Designing a minibinder against Cas2

The surface this binder covers on the CRISPR-associated protein Cas2 is made of two helical stretches and nearby loops. It offers two tyrosines and an isoleucine, with polar and charged side chains around them. The binder is a helical minibinder of 92 residues. All structures and binding changes here come from a computational model, and none is measured.

Target sequence: MRNYLISYDLYKAGQNYDGLISYIKSHQVWAAIHKSVWYIKSNKSAEQIRNELLIYLDKNDSVFVTDMNSAAWNNLTEGNGEYIRQNWMR

Starting binder: SEEEKEAKIEAALAKITEALARLLADKKRIKAQGDSEENRERIRRIHSLIAELFKIENQLEDDEVTEEEVDALIEALKELIRAVAAEIKANQ

The two are predicted to dock like this:
Amino acid sequence: MRNYLISYDLYKAGQNYDGLISYIKSHQVWAAIHKSVWYIKSNKSAEQIRNELLIYLDKNDSVFVTDMNSAAWNNLTEGNGEYIRQNWMR
Amino acid sequence: SEEEKEAKIEAALAKITEALARLLADKKRIKAQGDSEENRERIRRIHSLIAELFKIENQLEDDEVTEEEVDALIEALKELIRAVAAEIKANQ
């Protein structure tokens, strides 16, 4: 599975926010990086992940999805950094 | 057999695709009715069901999924599809 970063910018906190978070958490491996930035592992392409995210987004919202060959961080909260490290090579 | 496992996965993925299409069509219909608290709750339930469908899909597409796991996922999918149908009916 590939390591992905998902970043979004929601124009309004809307009716879709809980669904968006549930979708991200539907992946076998996920972690929070920042408020609107998440880590997942997936066998899907970046385009497919973007298309699935769009289900939960309104026309004014933005999203960016990229796989990652290398990542580094400082002080991710709630053990998210250690979780990413443990799962990176899965 | 591996061929039997792959056939089960392919059939289950097709059913997931169909269920997703039904939920998205229902969401579109509900949005056209206008914004209300009742319609916001319907959309929240639809989004939850979509996330559950993606969860099963992601597990079925795991490179290391076993035939026993596939069989369990298919049973979960059957229950989820019944929940999808019930939600859509309740929203009509």
């Amino acid at each position: 599975m590939r390591n992905y970063l998902i970043s979004y910018d929601l124009y309004k906190a809307g009716q879709n926010y809980d669904g968006l978070i549930s979708y991200i958490k539907s992946h076998q491996v996920w972690a929070a990086i920042h408020k609107s930035v998440w880590y997942i592992k997936s066998n899907k392409s970046a385009e497919q992940i973007r298309n699935e995210l769009l289900i939960y987004l309104d026309k004014n919202d933005s999203v960016f999805v990229t796989d990652m060959n290398s990542a580094a961080w400082n002080n991710l909260t709630e053990g998210n950094g250690e979780y990413i490290r443990q799962n990176w090579m899965r | 057999s591996e061929e039997e496992k792959e056939a089960k996965i392919e059939a289950a993925l097709a059913k997931i695709t169909e269920a997703l299409a039904r939920l998205l069509a229902d969401k579109k219909r509900i949005k056209a009715q206008g914004d209300s608290e009742e319609n916001r709750e319907r959309i929240r339930r639809i989004h939850s069901l979509i996330a559950e469908l993606f969860k099963i899909e992601n597990q079925l597409e795991d490179d290391e999924v076993t035939e026993e796991e596939v069989d369990a996922l298919i049973e979960a999918l059957k229950e989820l599809i019944r929940a999808v149908a019930a939600e859509i009916k309740a929203n009509q």

Residues belong to the binder unless marked as Cas2 or target. At the start, helix 1 meets Cas2 I55 through L24 and K27, while helix 2 supplies most of the other contacts, from R40 to E61. Each mutant is made from, and compared with, the best design so far, called the reference.

F54→M changes a helix 2 residue whose ring lies against Cas2 Y23, E52 and I55. The mutant scores far below the reference. The model cannot place it on the target with confidence, which suggests that a flexible methionine, though hydrophobic, cannot replace the flat packing surface of the ring.

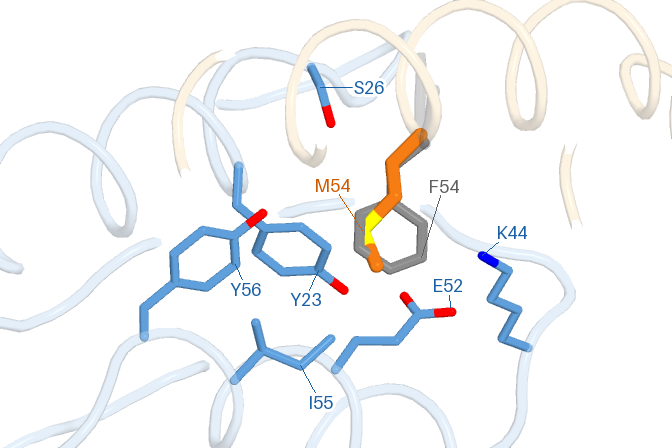
F54→M near Cas2 Y23, E52, I55 and Y56, with the old side chain gray, the new one orange and target residues blue. These views use one predicted model apiece and draw its polar contacts as dashes; the text counts only contacts that most of the models share.

T66→S alters a loop residue with no lasting contact with Cas2. The modelled interaction is essentially unchanged, and the reference stays. Serine makes no steady contact either, so the lost methyl group probably has little to do with the interface.

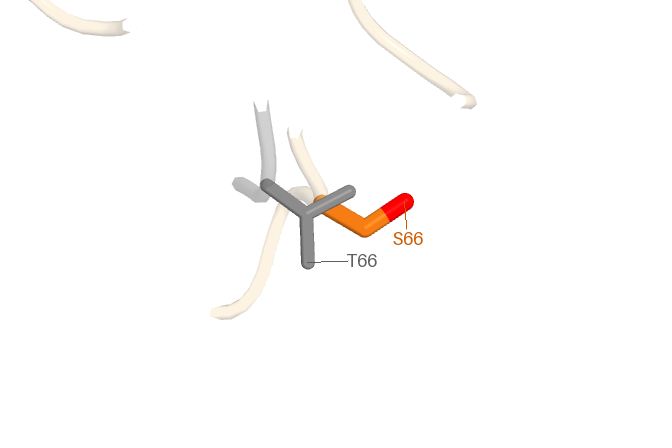
T66→S, with no target residue close enough to draw.

E57→K reverses a charge on helix 2, where the glutamate forms a salt bridge with Cas2 K44 but also sits near the negative Cas2 E52. The modelled interaction gets much weaker. No reliable arrangement of the complex emerges. A likely reading is that losing the bridge and facing the target's lysine with another costs more than relieving the repulsion gains.

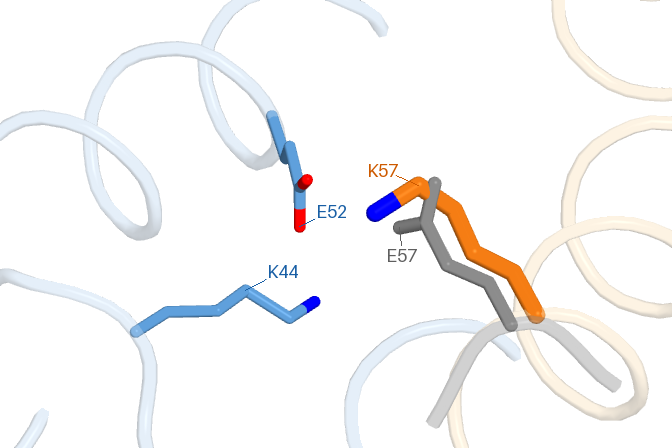
E57→K beside Cas2 K44 and E52.

A25→K puts a long, charged side chain on helix 1, where alanine has no steady target contact. It scores about level with the reference and is not kept. The lysine finds no partner either, presumably because this position faces away from Cas2.

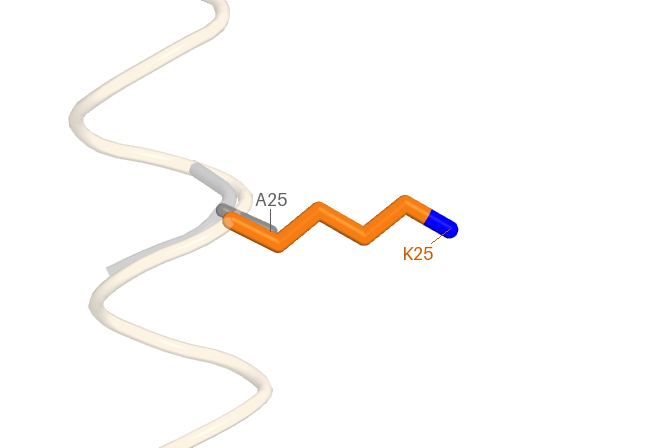
A25→K, with no target residue near enough to show.

K27→I replaces the helix 1 lysine that hydrogen-bonds to the backbone of Cas2 I55. This one scores below the reference, and its placement on the target is uncertain. An isoleucine side chain is shorter and cannot donate a hydrogen bond, so helix 1 plausibly loses an anchor.

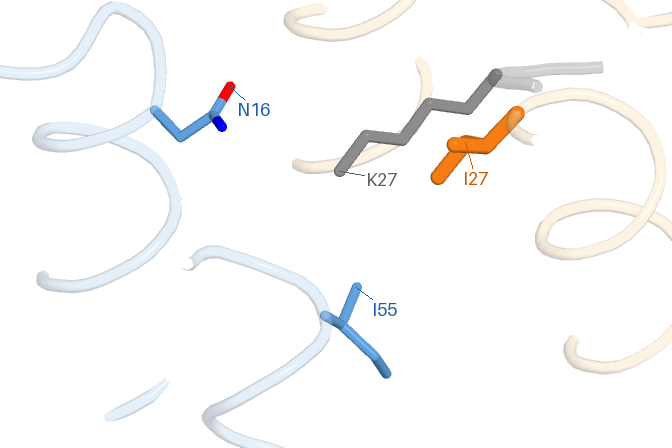
K27→I near Cas2 N16 and I55.

Q59→A trims a helix 2 glutamine that rests against Cas2 Q28. The mutant scores far above the reference and takes its place. Alanine only grazes that target residue, and the binder's D62 also loses its hydrogen bond and packing there, while D63 gains a hydrogen bond to Cas2 N43. The smaller side chain may let this end of the binder settle more comfortably, so an existing contact is not necessarily a useful one.

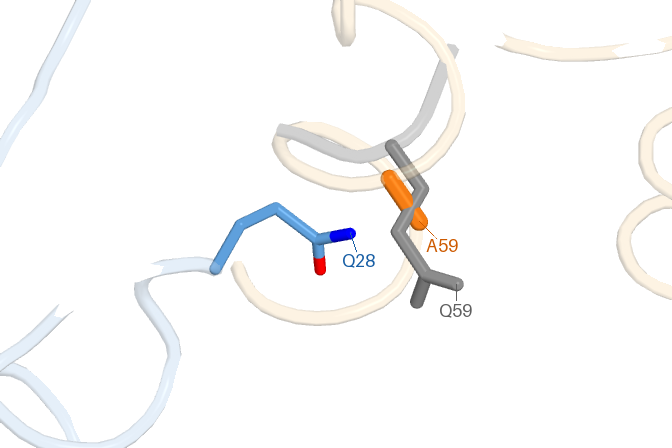
Q59→A next to Cas2 Q28.

L24→Y + K55→S changes both helices: L24 touches Cas2 I55, and K55 lies against Cas2 S26. The modelled interaction becomes far weaker, with no dependable docking position. Tyrosine may be too bulky for the leucine's space, or serine too short to keep the lysine's packing, but the pair does not separate these possibilities.

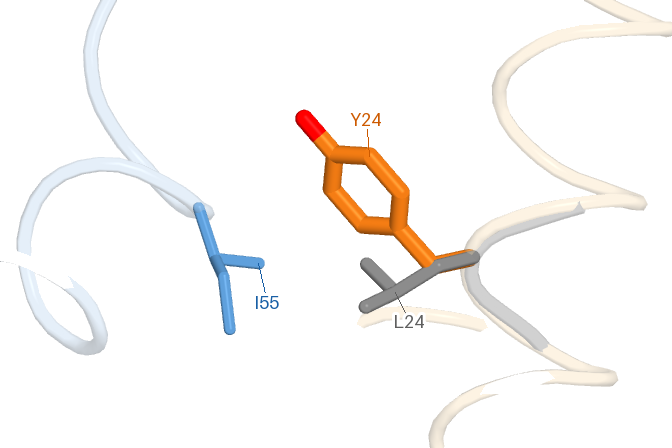
L24→Y near Cas2 I55, with the mutant laid onto the reference's pose.

A51→T enlarges a helix 2 residue that touches Cas2 S22 and hydrogen-bonds through its backbone to Cas2 Y56. The modelled interaction gets stronger, and T51 joins A59 in the reference. Threonine hydrogen-bonds to that same tyrosine, and its small hydroxyl-bearing side chain probably suits this partly polar spot. The gain comes even though R40 loses its contact with Cas2 Q15 and N58 its hydrogen bonds to Cas2 S26.

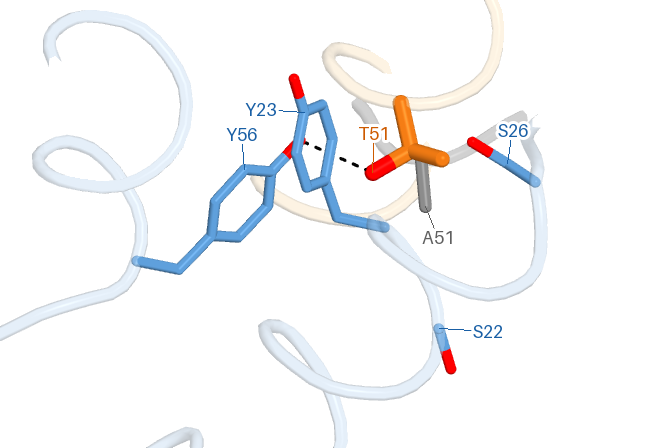
A51→T among Cas2 S22, Y23, S26 and Y56.

T51→V + E57→Q keeps roughly the shapes of two helix 2 residues, the threonine bonded to Cas2 Y56 and the glutamate that packs and pairs with Cas2 K44. The result falls far below the reference, and the model finds no convincing complex. Valine lacks the hydroxyl and glutamine the charge, so shape alone seems insufficient, although either substitution could account for most of the loss.

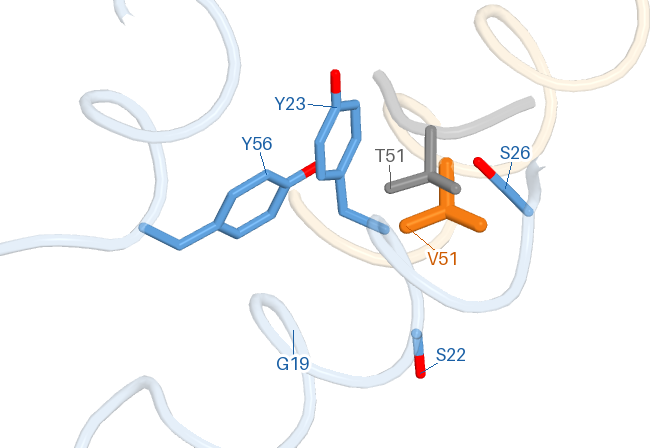
T51→V near Cas2 S22, Y23, S26 and Y56.

S48→K + I50→M also falls on helix 2, where S48 has no steady partner and I50 leans on Cas2 I55. There is little predicted difference, so neither substitution is carried forward. K48 stays unengaged and M50 keeps the isoleucine's contact, suggesting some tolerance at both sites. Contacts appear from F54 and the T51 backbone to Cas2 Y56, and from N58 to the backbone of Cas2 S26, without a net benefit.

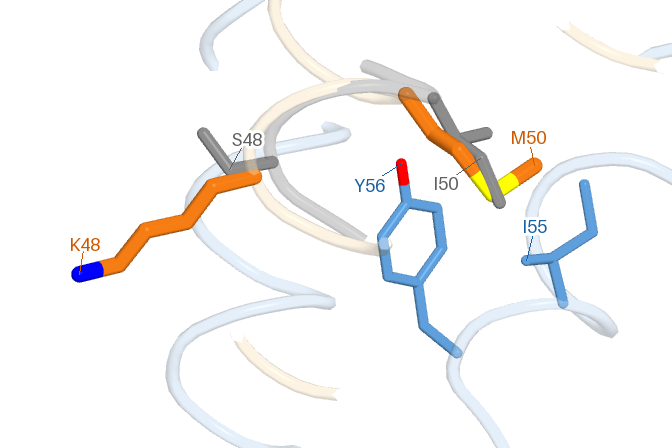
S48→K + I50→M with Cas2 I55 and Y56.

F54→W puts a larger aromatic in place of the ring that meets Cas2 Y23, E52 and I55. It scores far below the reference, and the binder has no trustworthy position on the target. Taken with methionine, this suggests that the site selects for size and shape, and that being hydrophobic or aromatic is not enough.

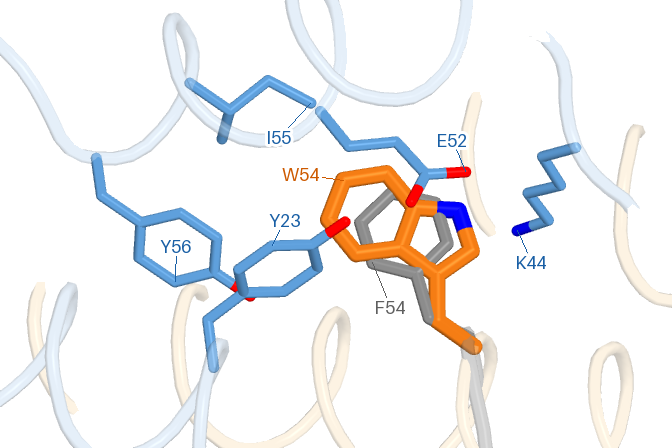
F54→W among Cas2 Y23, K44, E52, I55 and Y56.

N58→Y replaces a helix 2 asparagine that, in the current reference, hydrogen-bonds to Cas2 K44. The modelled interaction gets weaker. Tyrosine hydrogen-bonds to Cas2 Y23 and E52 and lies against Cas2 H27 and K44, while E57 loses its packing against that lysine. The contacts look favorable and do not readily explain the drop.

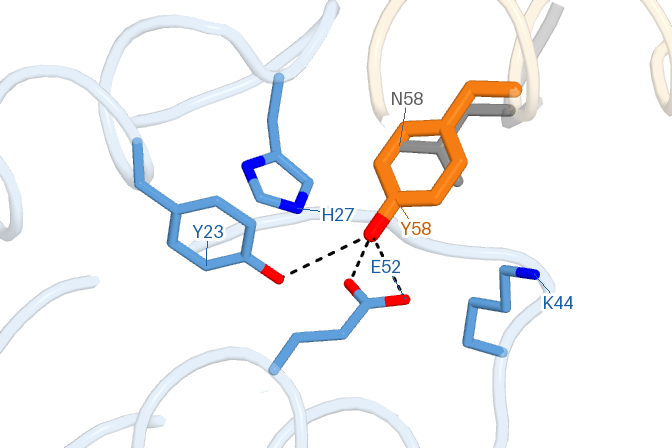
N58→Y with Cas2 Y23, H27, K44 and E52.

I50→A + K55→E shortens the helix 2 residue touching Cas2 I55 and reverses the charge of the one touching Cas2 S26. The pair scores below the reference. A50 only brushes Cas2 I55 and Y56, while E55 keeps the serine contact. Elsewhere K31 gains a salt bridge to Cas2 D58, F54 and the T51 backbone gain contacts with Cas2 Y56, and E57 stops packing against Cas2 K44. Lost hydrophobic packing at position 50 is a plausible cause, but the charge reversal may contribute.

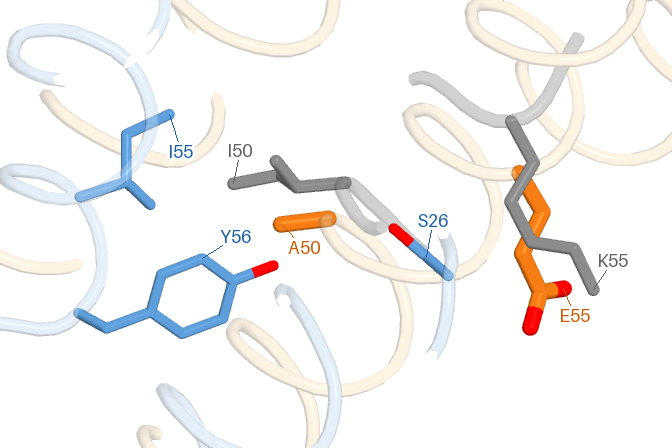
I50→A + K55→E near Cas2 S26, I55 and Y56.

N58→R + D62→G changes the asparagine bonded to Cas2 K44 and a loop aspartate that now just skims Cas2 Q28 and N43. This mutant scores above the reference, and both substitutions are carried forward. R58 hydrogen-bonds to the backbone and side chain of Cas2 S26, and both bonds to and lies against Cas2 H27. G62 has no steady contact, and E61 gains a salt bridge with Cas2 K44 as E57 loses its packing there. Arginine's reach and hydrogen-bond donors may suit this polar edge, and glycine may relax the loop, but neither can be credited alone.

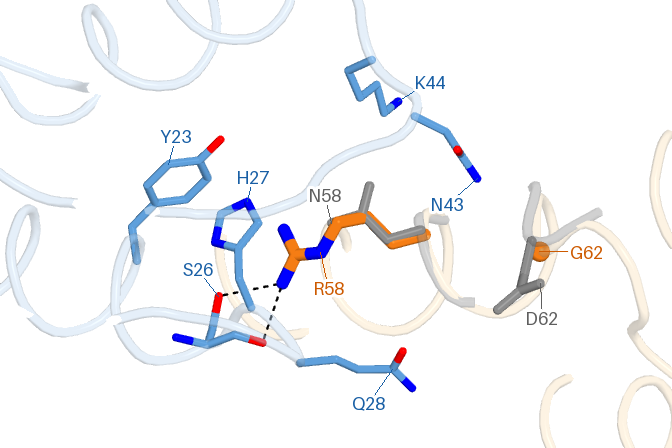
N58→R + D62→G with Cas2 S26, H27, Q28, N43 and K44.

F54→N puts a small polar amide where the ring now contacts Cas2 Y23, E52, I55 and Y56. The modelled interaction gets much weaker, and no well-defined complex is predicted. Asparagine probably leaves this largely hydrophobic patch unfilled, consistent with a need for phenylalanine's particular fit.

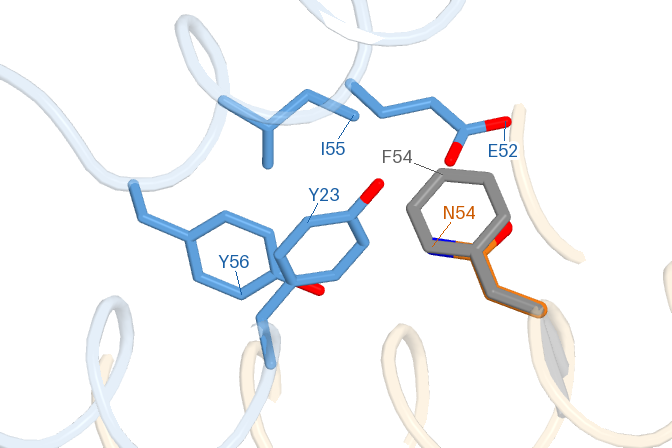
F54→N near Cas2 Y23, E52, I55 and Y56, with the mutant laid onto the reference's pose.

R58→Y exchanges the arginine that engages Cas2 S26 and H27 for an aromatic. The mutant lands far below the reference. Tyrosine again hydrogen-bonds to Cas2 Y23 and E52, and it touches Cas2 H27, K44 and E52, but the arginine's hydrogen bonds are gone. Since G62 is unchanged, this comparison isolates a preference for arginine over tyrosine. Tyrosine also trails asparagine, so its rigid ring may fit poorly here despite its contacts.

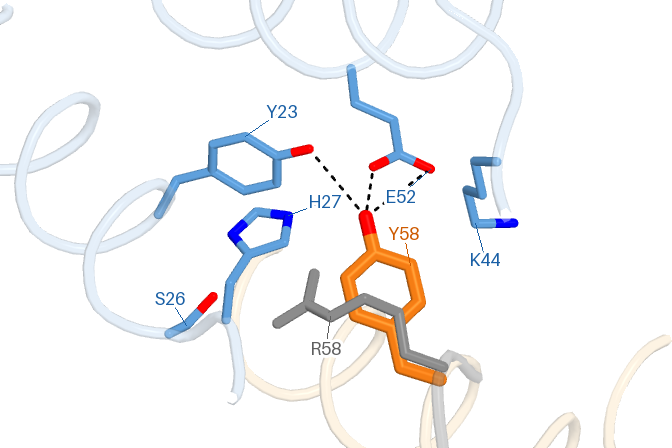
R58→Y with Cas2 Y23, S26, H27, K44 and E52.

I50→V removes one carbon from the helix 2 side chain resting on Cas2 I55. The modelled interaction holds about steady, and the reference keeps isoleucine. Valine preserves the contact, as methionine does, so a medium-sized hydrophobic residue appears sufficient.

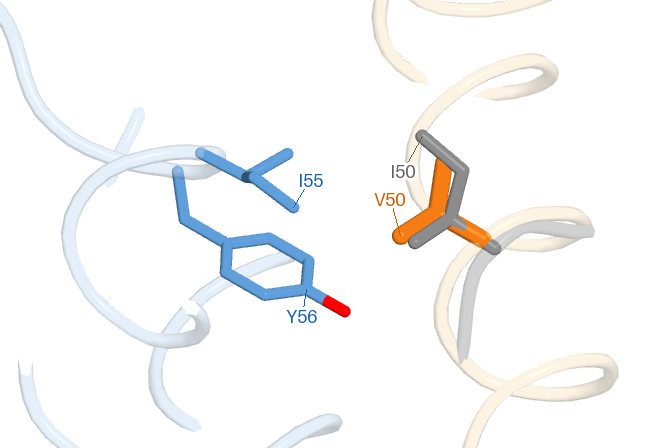
I50→V beside Cas2 I55 and Y56.

The best design overall carries A51→T + N58→R + Q59→A + D62→G. It scores far above the starting binder, and its interface is predicted with confidence.

Final binder: SEEEKEAKIEAALAKITEALARLLADKKRIKAQGDSEENRERIRRIHSLITELFKIERALEGDEVTEEEVDALIEALKELIRAVAAEIKANQ

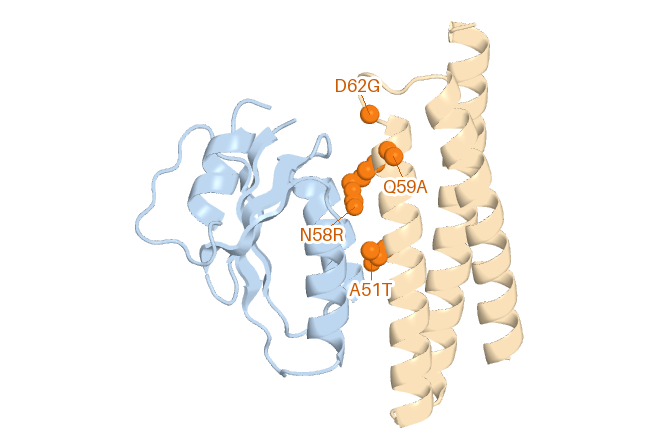
The whole final complex, with Cas2 pale blue, the binder pale orange and the side chains that differ from the start as orange spheres.

The predictions favor a closely fitted hydrophobic center on Cas2 Y23, I55 and Y56. Binder position 54 wants phenylalanine, with methionine, tryptophan and asparagine all strongly disfavored. L24 and a medium-sized hydrophobic residue at position 50 add packing against Cas2 I55, and threonine at position 51 supplies a hydrogen bond to Cas2 Y56.

Around that center, the predictions favor specific polar partners: K27 for the backbone of Cas2 I55, a negative E57 for Cas2 K44, and R58 for Cas2 S26 and H27. The salt bridges from E61 to Cas2 K44 and from K31 to Cas2 D58 are present but untested by substitution. Near Cas2 Q28, small side chains are preferred, clearly so for alanine at position 59 and possibly for glycine at 62. Positions 25, 48 and 66 appear tolerant. The substitutions to avoid are lysine at 57, tyrosine at 58 and isoleucine at 27, along with the combinations L24→Y + K55→S, T51→V + E57→Q and I50→A + K55→E.